# Reshaping a nanobody against a Bacillales flavin oxidoreductase

Target, a flavin oxidoreductase from Bacillales: MVDDKSFRDVLGRWVTGVAVITTVWKDQVHGMTDNAVMSVSLKPPLILISIDEKASMLAKVRAANNFAVSILSSEQKALSQHFAGQRQSKETVDFDGFMGWPVIKNALAYIACKVHDARQAGDHVLFLGEVEHLWARSGRPLIFYQGRYHALQDMEDKK

Starting nanobody: QVKLEESGGGLVQAGGSLRLSCAASERISGPLIMAWFRQAPGAEREFVAVIMLLTGNTYYADSVKGRFTISRDNAKVTVYLQMNNLKREDTAVYFCAVSTKVTRSRDPNAYSYWGQGTQVTVSS

Structure prediction before any mutation:
Amino acid sequence: MVDDKSFRDVLGRWVTGVAVITTVWKDQVHGMTDNAVMSVSLKPPLILISIDEKASMLAKVRAANNFAVSILSSEQKALSQHFAGQRQSKETVDFDGFMGWPVIKNALAYIACKVHDARQAGDHVLFLGEVEHLWARSGRPLIFYQGRYHALQDMEDKK
Amino acid sequence: QVKLEESGGGLVQAGGSLRLSCAASERISGPLIMAWFRQAPGAEREFVAVIMLLTGNTYYADSVKGRFTISRDNAKVTVYLQMNNLKREDTAVYFCAVSTKVTRSRDPNAYSYWGQGTQVTVSS
């Protein structure tokens, strides 16, 4: 049987960006840090997010039937830690609206979705989001590797 | 850079109807809520209605509940105020307002951007 520590250590070799998943529930904006975001389909345009069944965000995304993904820039480590419950930040987080979806102000990219489907997968629920709106800017991403935050660095040329 | 444009005001007889609209200008980031406020001559600006753009949830002042309906265009950042069974007390300048803060939605001080207003006059 694969133990949890080994699973996390091996999967940590798969470098990711960092995102905050947002939605509106009971007229409040809610967010959760997630790095389990995947491109799924072009026609229709689908992405996938994975939410732990113990996370309070699960019920909120189900009830809202919508969510947004804000891909974080290298300058937004503190926001990632806040929405992951790892670090206290200022009491108020500044959200923006993107076509009515709540998003993280100054993020690198936004993906606004309606829930297309949801499926239980062990101790997580996979949400397929059909993409309604997209936006991105230039900038450097926040990187996650082996349980730690990193900055993107270009490969050096020989010389 | 954000600009709000109201339209649809005018003169109407008591018992009549008007439909106001408010459109946000082009921008990458926009509001989470849009609201209507009104200001009668010599009075303070008062809350009329608000809509949460993502959910469509709406809230109304008691004085307009059942007569006014706020709605949104799902394809763009535009809201409407359908005003039915208009009364002389509804005479005011109507303002559209937007915010990215969802708390204190009835408080005009919670709103970041305002339109210039559109006059609604209800004659007897």

The site consists mostly of target strands, with Met99 and Gly100 in a loop. It offers nonpolar surface at Val24, Phe98, Met99, Trp101, Pro102 and Trp135, alongside the acidic Asp27 and Asp96. The nanobody approaches with all three CDRs and a little framework.

All structures and binding outcomes here come from computation, with no assay behind them. Residues are numbered sequentially along each chain, without an antibody scheme. Replacements are always in the nanobody, and each mutant is compared with the template, the best design so far.

## 1. Pro31→Val

With Pro31→Val in CDR1, computed binding goes down. The proline only grazes target Gly97 and Gly100, and the mutant has no reliable pose. So little contact hardly explains the loss; the ring may instead restrain the loop's backbone.

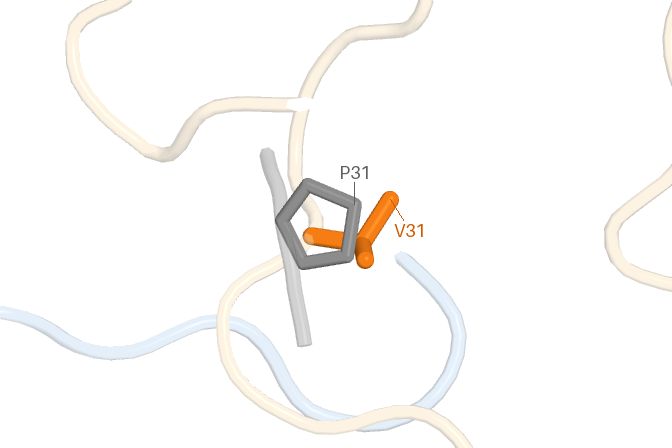
Pro31→Val, with the old side chain gray and the new one orange; target residues, blue in these close-ups, are too distant to appear here. Only one of the repeated predictions is pictured each time, with dashes for its possible hydrogen bonds; the text goes by what most predictions agree on, which may be fewer bonds.

## 2. Leu54→Gln

The Leu54→Gln mutant is predicted to bind far more weakly. This CDR2 leucine rests against target Val24, Asn66, Trp101 and Pro102, and with glutamine no convincing complex emerges. The patch is largely nonpolar and probably repays little of the cost of stripping water from an amide.

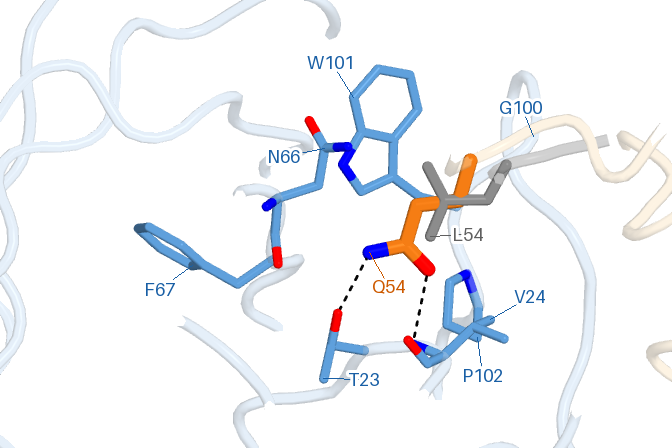
Leu54→Gln beside target Val24, Asn66, Trp101, Pro102 and their neighbors.

## 3. Thr55→Ser and Ser112→Asp

Together, Thr55→Ser and Ser112→Asp are expected to hurt badly. Thr55 in CDR2 leans on target Val24, while Ser112 in CDR3 has no lasting contact. The mutant cannot be placed with confidence. Losing threonine's methyl group is a plausible cause, though the replacements are not tested separately.

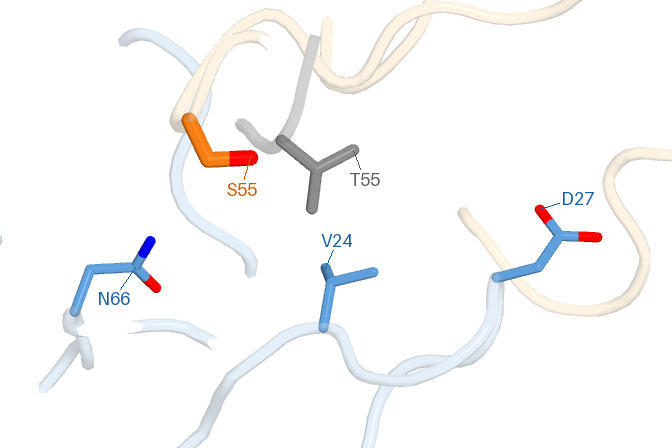
Thr55→Ser near target Val24, Asp27 and Asn66.

## 4. Leu54→Val and Asn57→Lys

Computed binding goes up with Leu54→Val and Asn57→Lys, and this mutant becomes the template. Valine stays against target Val24, Asn66 and Trp101, giving up Pro102. Lysine turns the asparagine's hydrogen bond to target Asp27 into a salt bridge.

Elsewhere, nanobody Arg27 settles against target Met99 with a backbone hydrogen bond, and Ile28 reaches target Phe98, although Thr55 leaves target Val24. Pairing charges while keeping position 54 nonpolar makes chemical sense, but neither replacement can claim the gain alone.

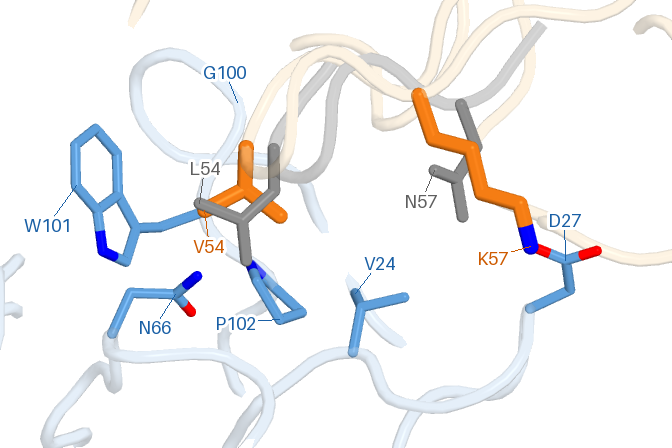
Leu54→Val and Asn57→Lys with target Val24, Asp27, Asn66, Trp101 and Pro102.

## 5. Leu32→Gly

Leu32→Gly sends computed binding sharply down. The CDR1 leucine lies against target Asp96, Gly97 and Pro102; without it, the pose becomes uncertain. Glycine probably both leaves a gap and loosens the loop.

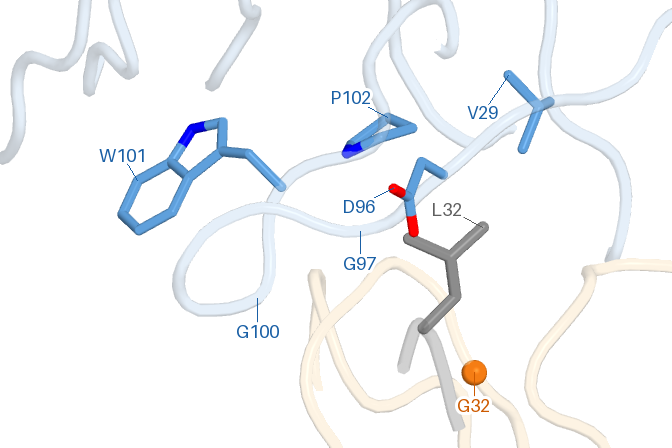
Leu32→Gly among target residues including Asp96, Gly97 and Pro102.

## 6. Val102→Leu

The CDR3 mutant Val102→Leu is predicted to bind more weakly. Valine touches target Asp27 and Gln28, and leucine extends this to Val24 and Val29. Nanobody Thr55 regains target Val24, but Met52 loses it, and Tyr59 no longer rests against target Asp27. The larger side chain may be displacing its neighbors, so wider contact need not mean a better fit.

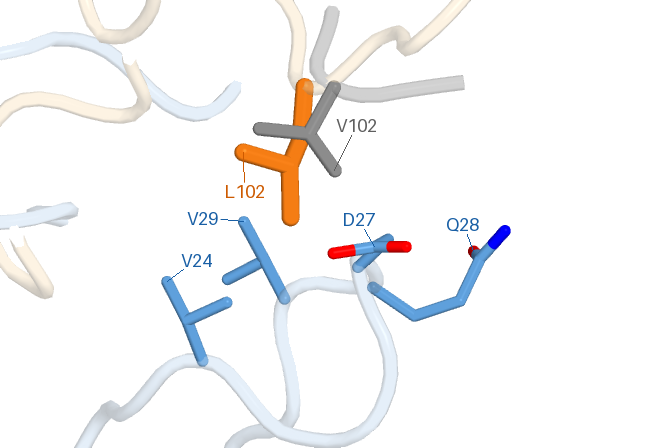
Val102→Leu against target Val24, Asp27, Gln28 and Val29.

## 7. Met52→Lys and Thr100→Asn

Combining Met52→Lys with Thr100→Asn is expected to hurt. In CDR2, methionine's packing against target Val24 and Asp27 gives way to a salt bridge with Asp27, while nanobody Tyr59 loses its hold on that aspartate. In CDR3, Thr100 only brushes target Phe95, Asp96 and Gly97, and asparagine makes no persistent contact.

Framework Arg72 gains a hydrogen bond to the target Met99 backbone, and nanobody Val102 reaches target Val24, without making up the difference. With Lys57 already serving target Asp27, another lysine may add little.

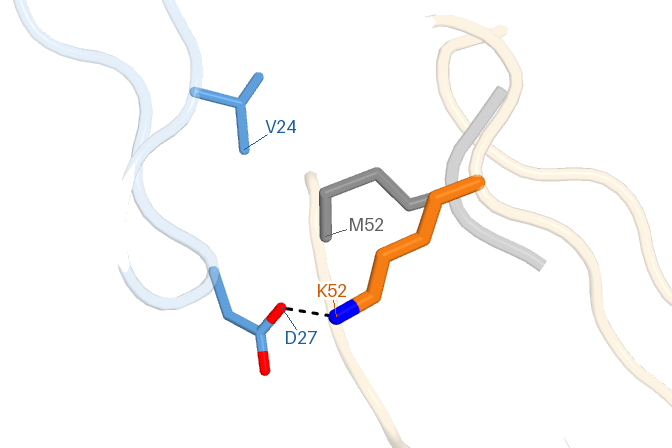
Met52→Lys next to target Val24 and Asp27.

## 8. Arg27→Gly, Val54→Ile and Val102→Ala

The mutant carrying Arg27→Gly, Val54→Ile and Val102→Ala is predicted to bind much more weakly. No dependable pose remains. Glycine removes the side chain lying on target Met99, alanine trims the one on target Asp27 and Gln28, and isoleucine adds bulk beside target Val24 and Trp101. Any of these could contribute.

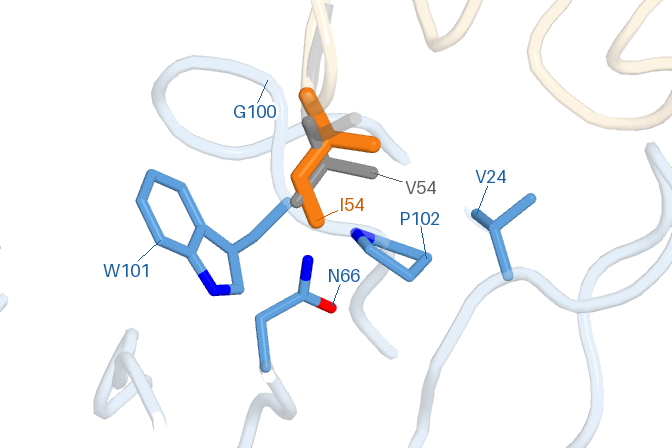
Val54→Ile facing target Val24, Asn66, Gly100, Trp101 and Pro102.

## 9. Thr100→Lys

Thr100→Lys raises computed binding substantially and is carried into the template. Where threonine skimmed target Phe95, Asp96 and Gly97, lysine forms a salt bridge with Asp96. Its length and charge probably supply what threonine and asparagine lack, and as a lone replacement it earns the credit.

The surroundings shift too: nanobody Val102 meets target Val24, and Arg104 pairs with target Asp27 as Tyr59 lets go.

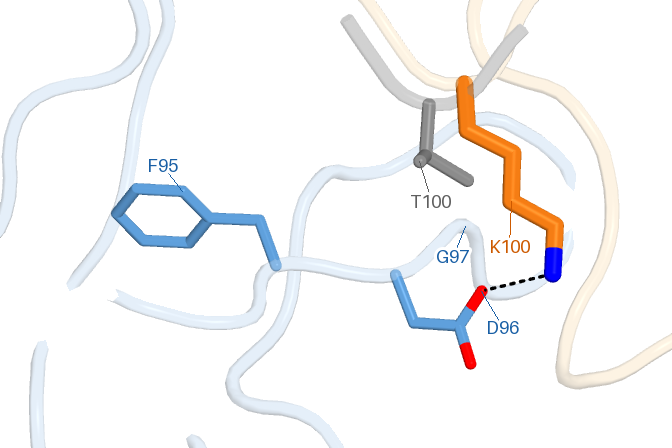
Thr100→Lys alongside target Phe95, Asp96 and Gly97.

## 10. Met52→Ile, Tyr59→Ile and Ser112→Asp

With Met52→Ile, Tyr59→Ile and Ser112→Asp, the nanobody is predicted to bind more tightly, and all three enter the template. Ile52 sits more lightly on target Val24 and Asp27 than methionine did, and positions 59 and 112 have no stable contact before or after.

Nanobody Thr55 returns to target Val24 as Val102 leaves it, and Lys57 takes over the salt bridge to target Asp27 from Arg104. The gain may come from this resettling; the replaced residues' own contacts do not explain it. Asp112 is tolerated here, which casts more suspicion on Thr55→Ser in mutant 3.

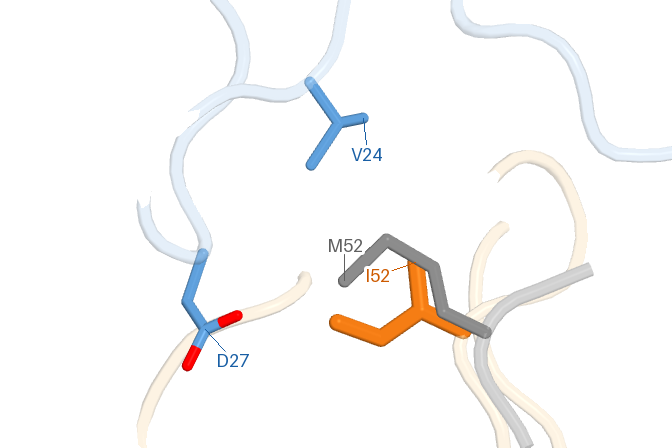
Met52→Ile beside target Val24 and Asp27.

## 11. Pro31→Thr

Computed binding falls steeply with Pro31→Thr. Both residues scarcely touch target Gly97 and Gly100, but the loop rearranges. The backbone hydrogen bond to target Gly97 passes from nanobody Gly30 to Ser29, and both Ser29 and Lys100 lose their bonds to target Asp96.

Nanobody Arg27 picks up target Phe98 and the Leu134 backbone, apparently a poor exchange. The proline seems to matter through the way it positions its neighbors.

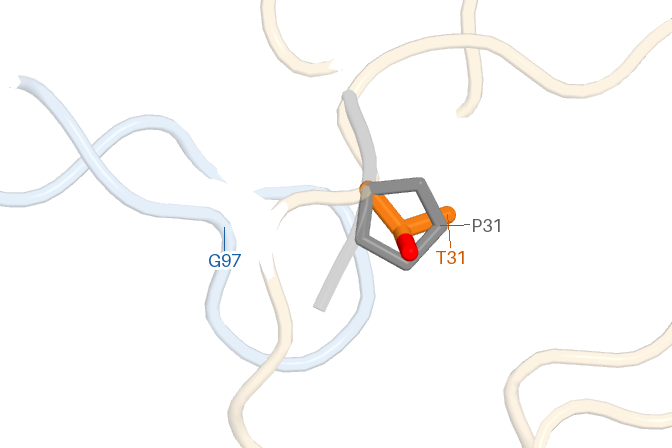
Pro31→Thr near target Gly97.

## 12. Arg27→Lys, Gly30→His and Leu53→Lys

Arg27→Lys, Gly30→His and Leu53→Lys are together expected to hurt severely. In the template these positions meet target Met99, Gly97 and Gly100 respectively; the mutant finds no well-defined pose. Histidine may crowd the close backbone approach to Gly97, and Lys53 puts a charge where leucine lay against an uncharged loop. Their shares cannot be separated.

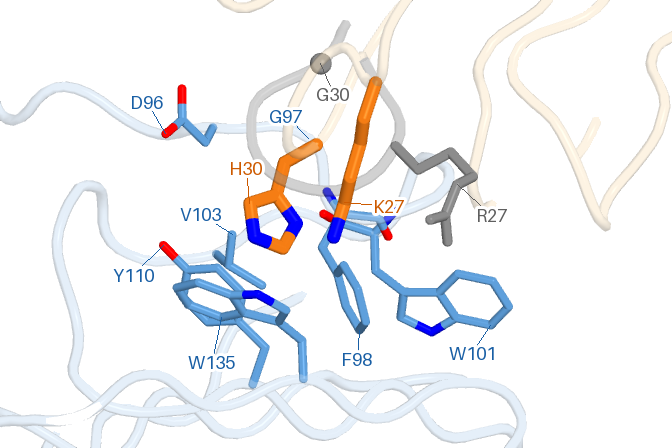
Gly30→His and Arg27→Lys, laid onto the template's pose, near target Gly97, Phe98, Tyr110 and Trp135.

## 13. Leu53→Trp and Lys57→Asn

Pairing Leu53→Trp with Lys57→Asn gives far weaker predicted binding. The complex is too uncertain to read new contacts. Tryptophan may be too bulky for leucine's place against target Gly100, and the return to asparagine removes the charge that paired with target Asp27.

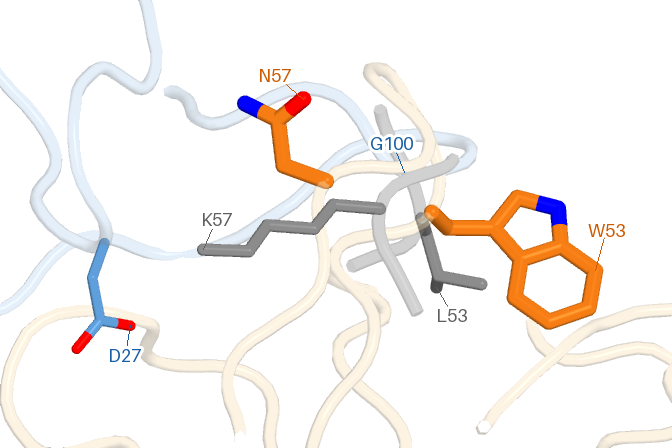
Leu53→Trp and Lys57→Asn with target Asp27 and Gly100.

## 14. Pro31→Val

Made on the current template, Pro31→Val lowers computed binding. Valine, like proline, only skims target Gly97 and Gly100. CDR1 shifts much as it did with threonine: Ser29 leaves target Asp96 and takes over Gly30's bond to target Gly97, while Arg27 reaches target Phe98 and Leu134. This time the salt bridge lost is between Lys57 and target Asp27. The recurring shift supports a loop-shaping role for proline.

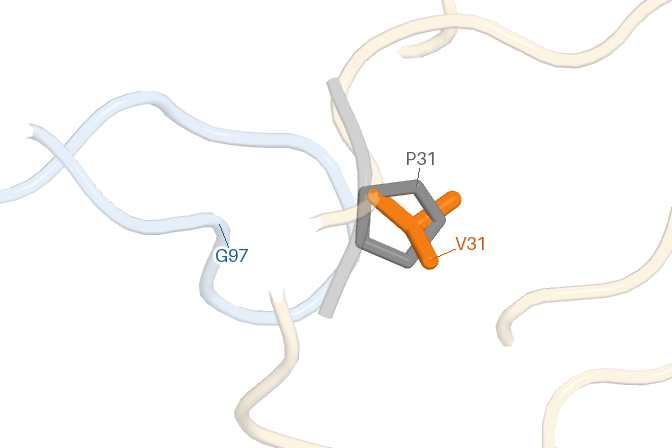
Pro31→Val close to target Gly97.

## 15. Gly30→Asn and Leu32→Val

The Gly30→Asn and Leu32→Val mutant is predicted to bind far more weakly. It has no credible pose. Asparagine adds a side chain where the backbone bonds to target Gly97, and valine may be too short to fill leucine's space against target Gly97 and Pro102.

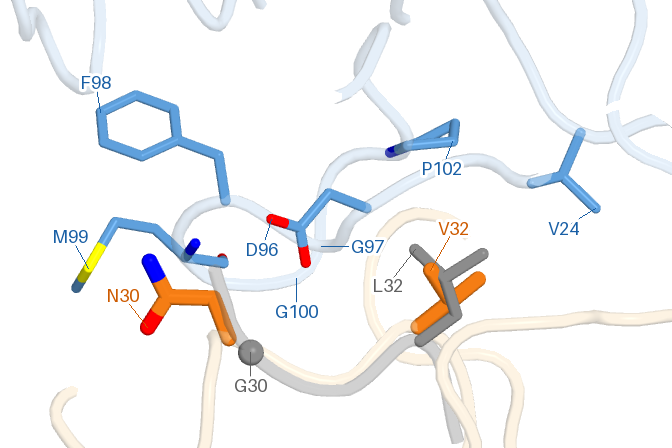
Leu32→Val and Gly30→Asn along the target stretch from Asp96 to Pro102, with Val24 also drawn.

## 16. Ile28→Asn and Leu32→Arg

Computed binding drops heavily with Ile28→Asn and Leu32→Arg. Ile28 nestles against the aromatic target residues Phe98, Tyr110 and Trp135, and Leu32 covers target Gly97 and Pro102. Making both polar probably sacrifices this hydrophobic packing, and the placement becomes unreliable. Having target Asp96 near the arginine does not rescue the pair.

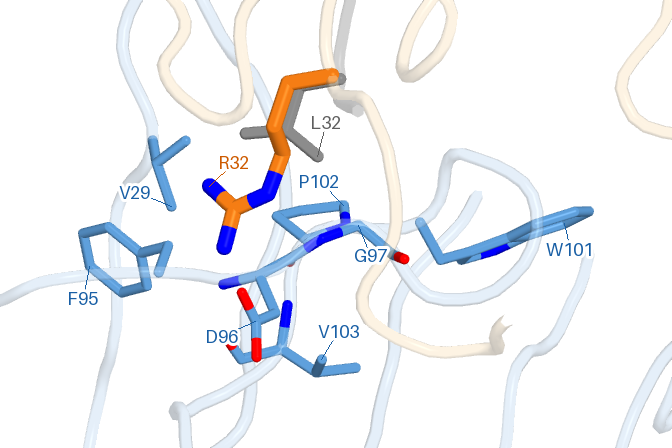
Leu32→Arg, laid onto the template's pose, near target Asp96, Gly97 and Pro102.

## 17. Ile28→Ser, Gly30→Ile and Leu53→Lys

Ile28→Ser, Gly30→Ile and Leu53→Lys, made together, are expected to hurt greatly. No trustworthy pose results. Serine offers little to the target's aromatic patch, isoleucine may obstruct the approach to target Gly97, and lysine brings charge to target Gly100. Each is a reasonable suspect, but none is isolated.

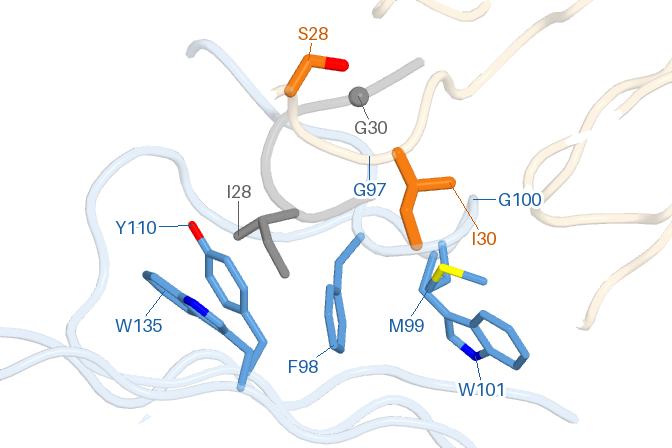
Ile28→Ser and Gly30→Ile, laid onto the template's pose, by target Gly97, Phe98, Tyr110 and Trp135.

## The best design

Mutant 10 is the best overall, with a confidently modelled interface and far tighter predicted binding than the start. It carries Met52→Ile, Leu54→Val, Asn57→Lys, Tyr59→Ile, Thr100→Lys and Ser112→Asp.

Its sequence: QVKLEESGGGLVQAGGSLRLSCAASERISGPLIMAWFRQAPGAEREFVAVIILVTGKTIYADSVKGRFTISRDNAKVTVYLQMNNLKREDTAVYFCAVSKKVTRSRDPNAYDYWGQGTQVTVSS

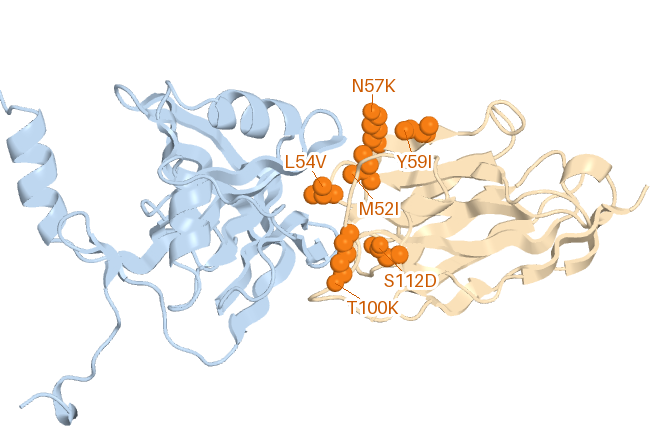
The whole final complex, with the target pale blue, the nanobody pale orange and side chains that differ from the start as orange spheres.

## What this target wants

The predictions favor a positive partner for each of two target aspartates: nanobody Lys100 for Asp96, the clearest single gain, and Lys57 for Asp27.

Around these, they favor well-fitted, mostly nonpolar packing. Nanobody Ile28 belongs against target Phe98, Tyr110 and Trp135, Leu32 against Gly97 and Pro102, and Leu53 against Gly100. The target's Val24 and Trp101 patch suits Val54, with Thr55 alongside, and its Asp27 and Gln28 suit the nanobody's compact Val102.

They also favor keeping CDR1's shape, with Pro31 apparently positioning Ser29 and Gly30 to hydrogen-bond to target Asp96 and Gly97. Nanobody Arg27 and framework Arg72 and Val77 gather around target Met99.

On the nanobody, the predictions argue against replacing Pro31, stripping Leu32, putting glutamine at 54 or enlarging Val102. Side chains at 30, polar residues at 28, and charge or bulk at 53 also look unfavorable, though that evidence comes only from combined replacements.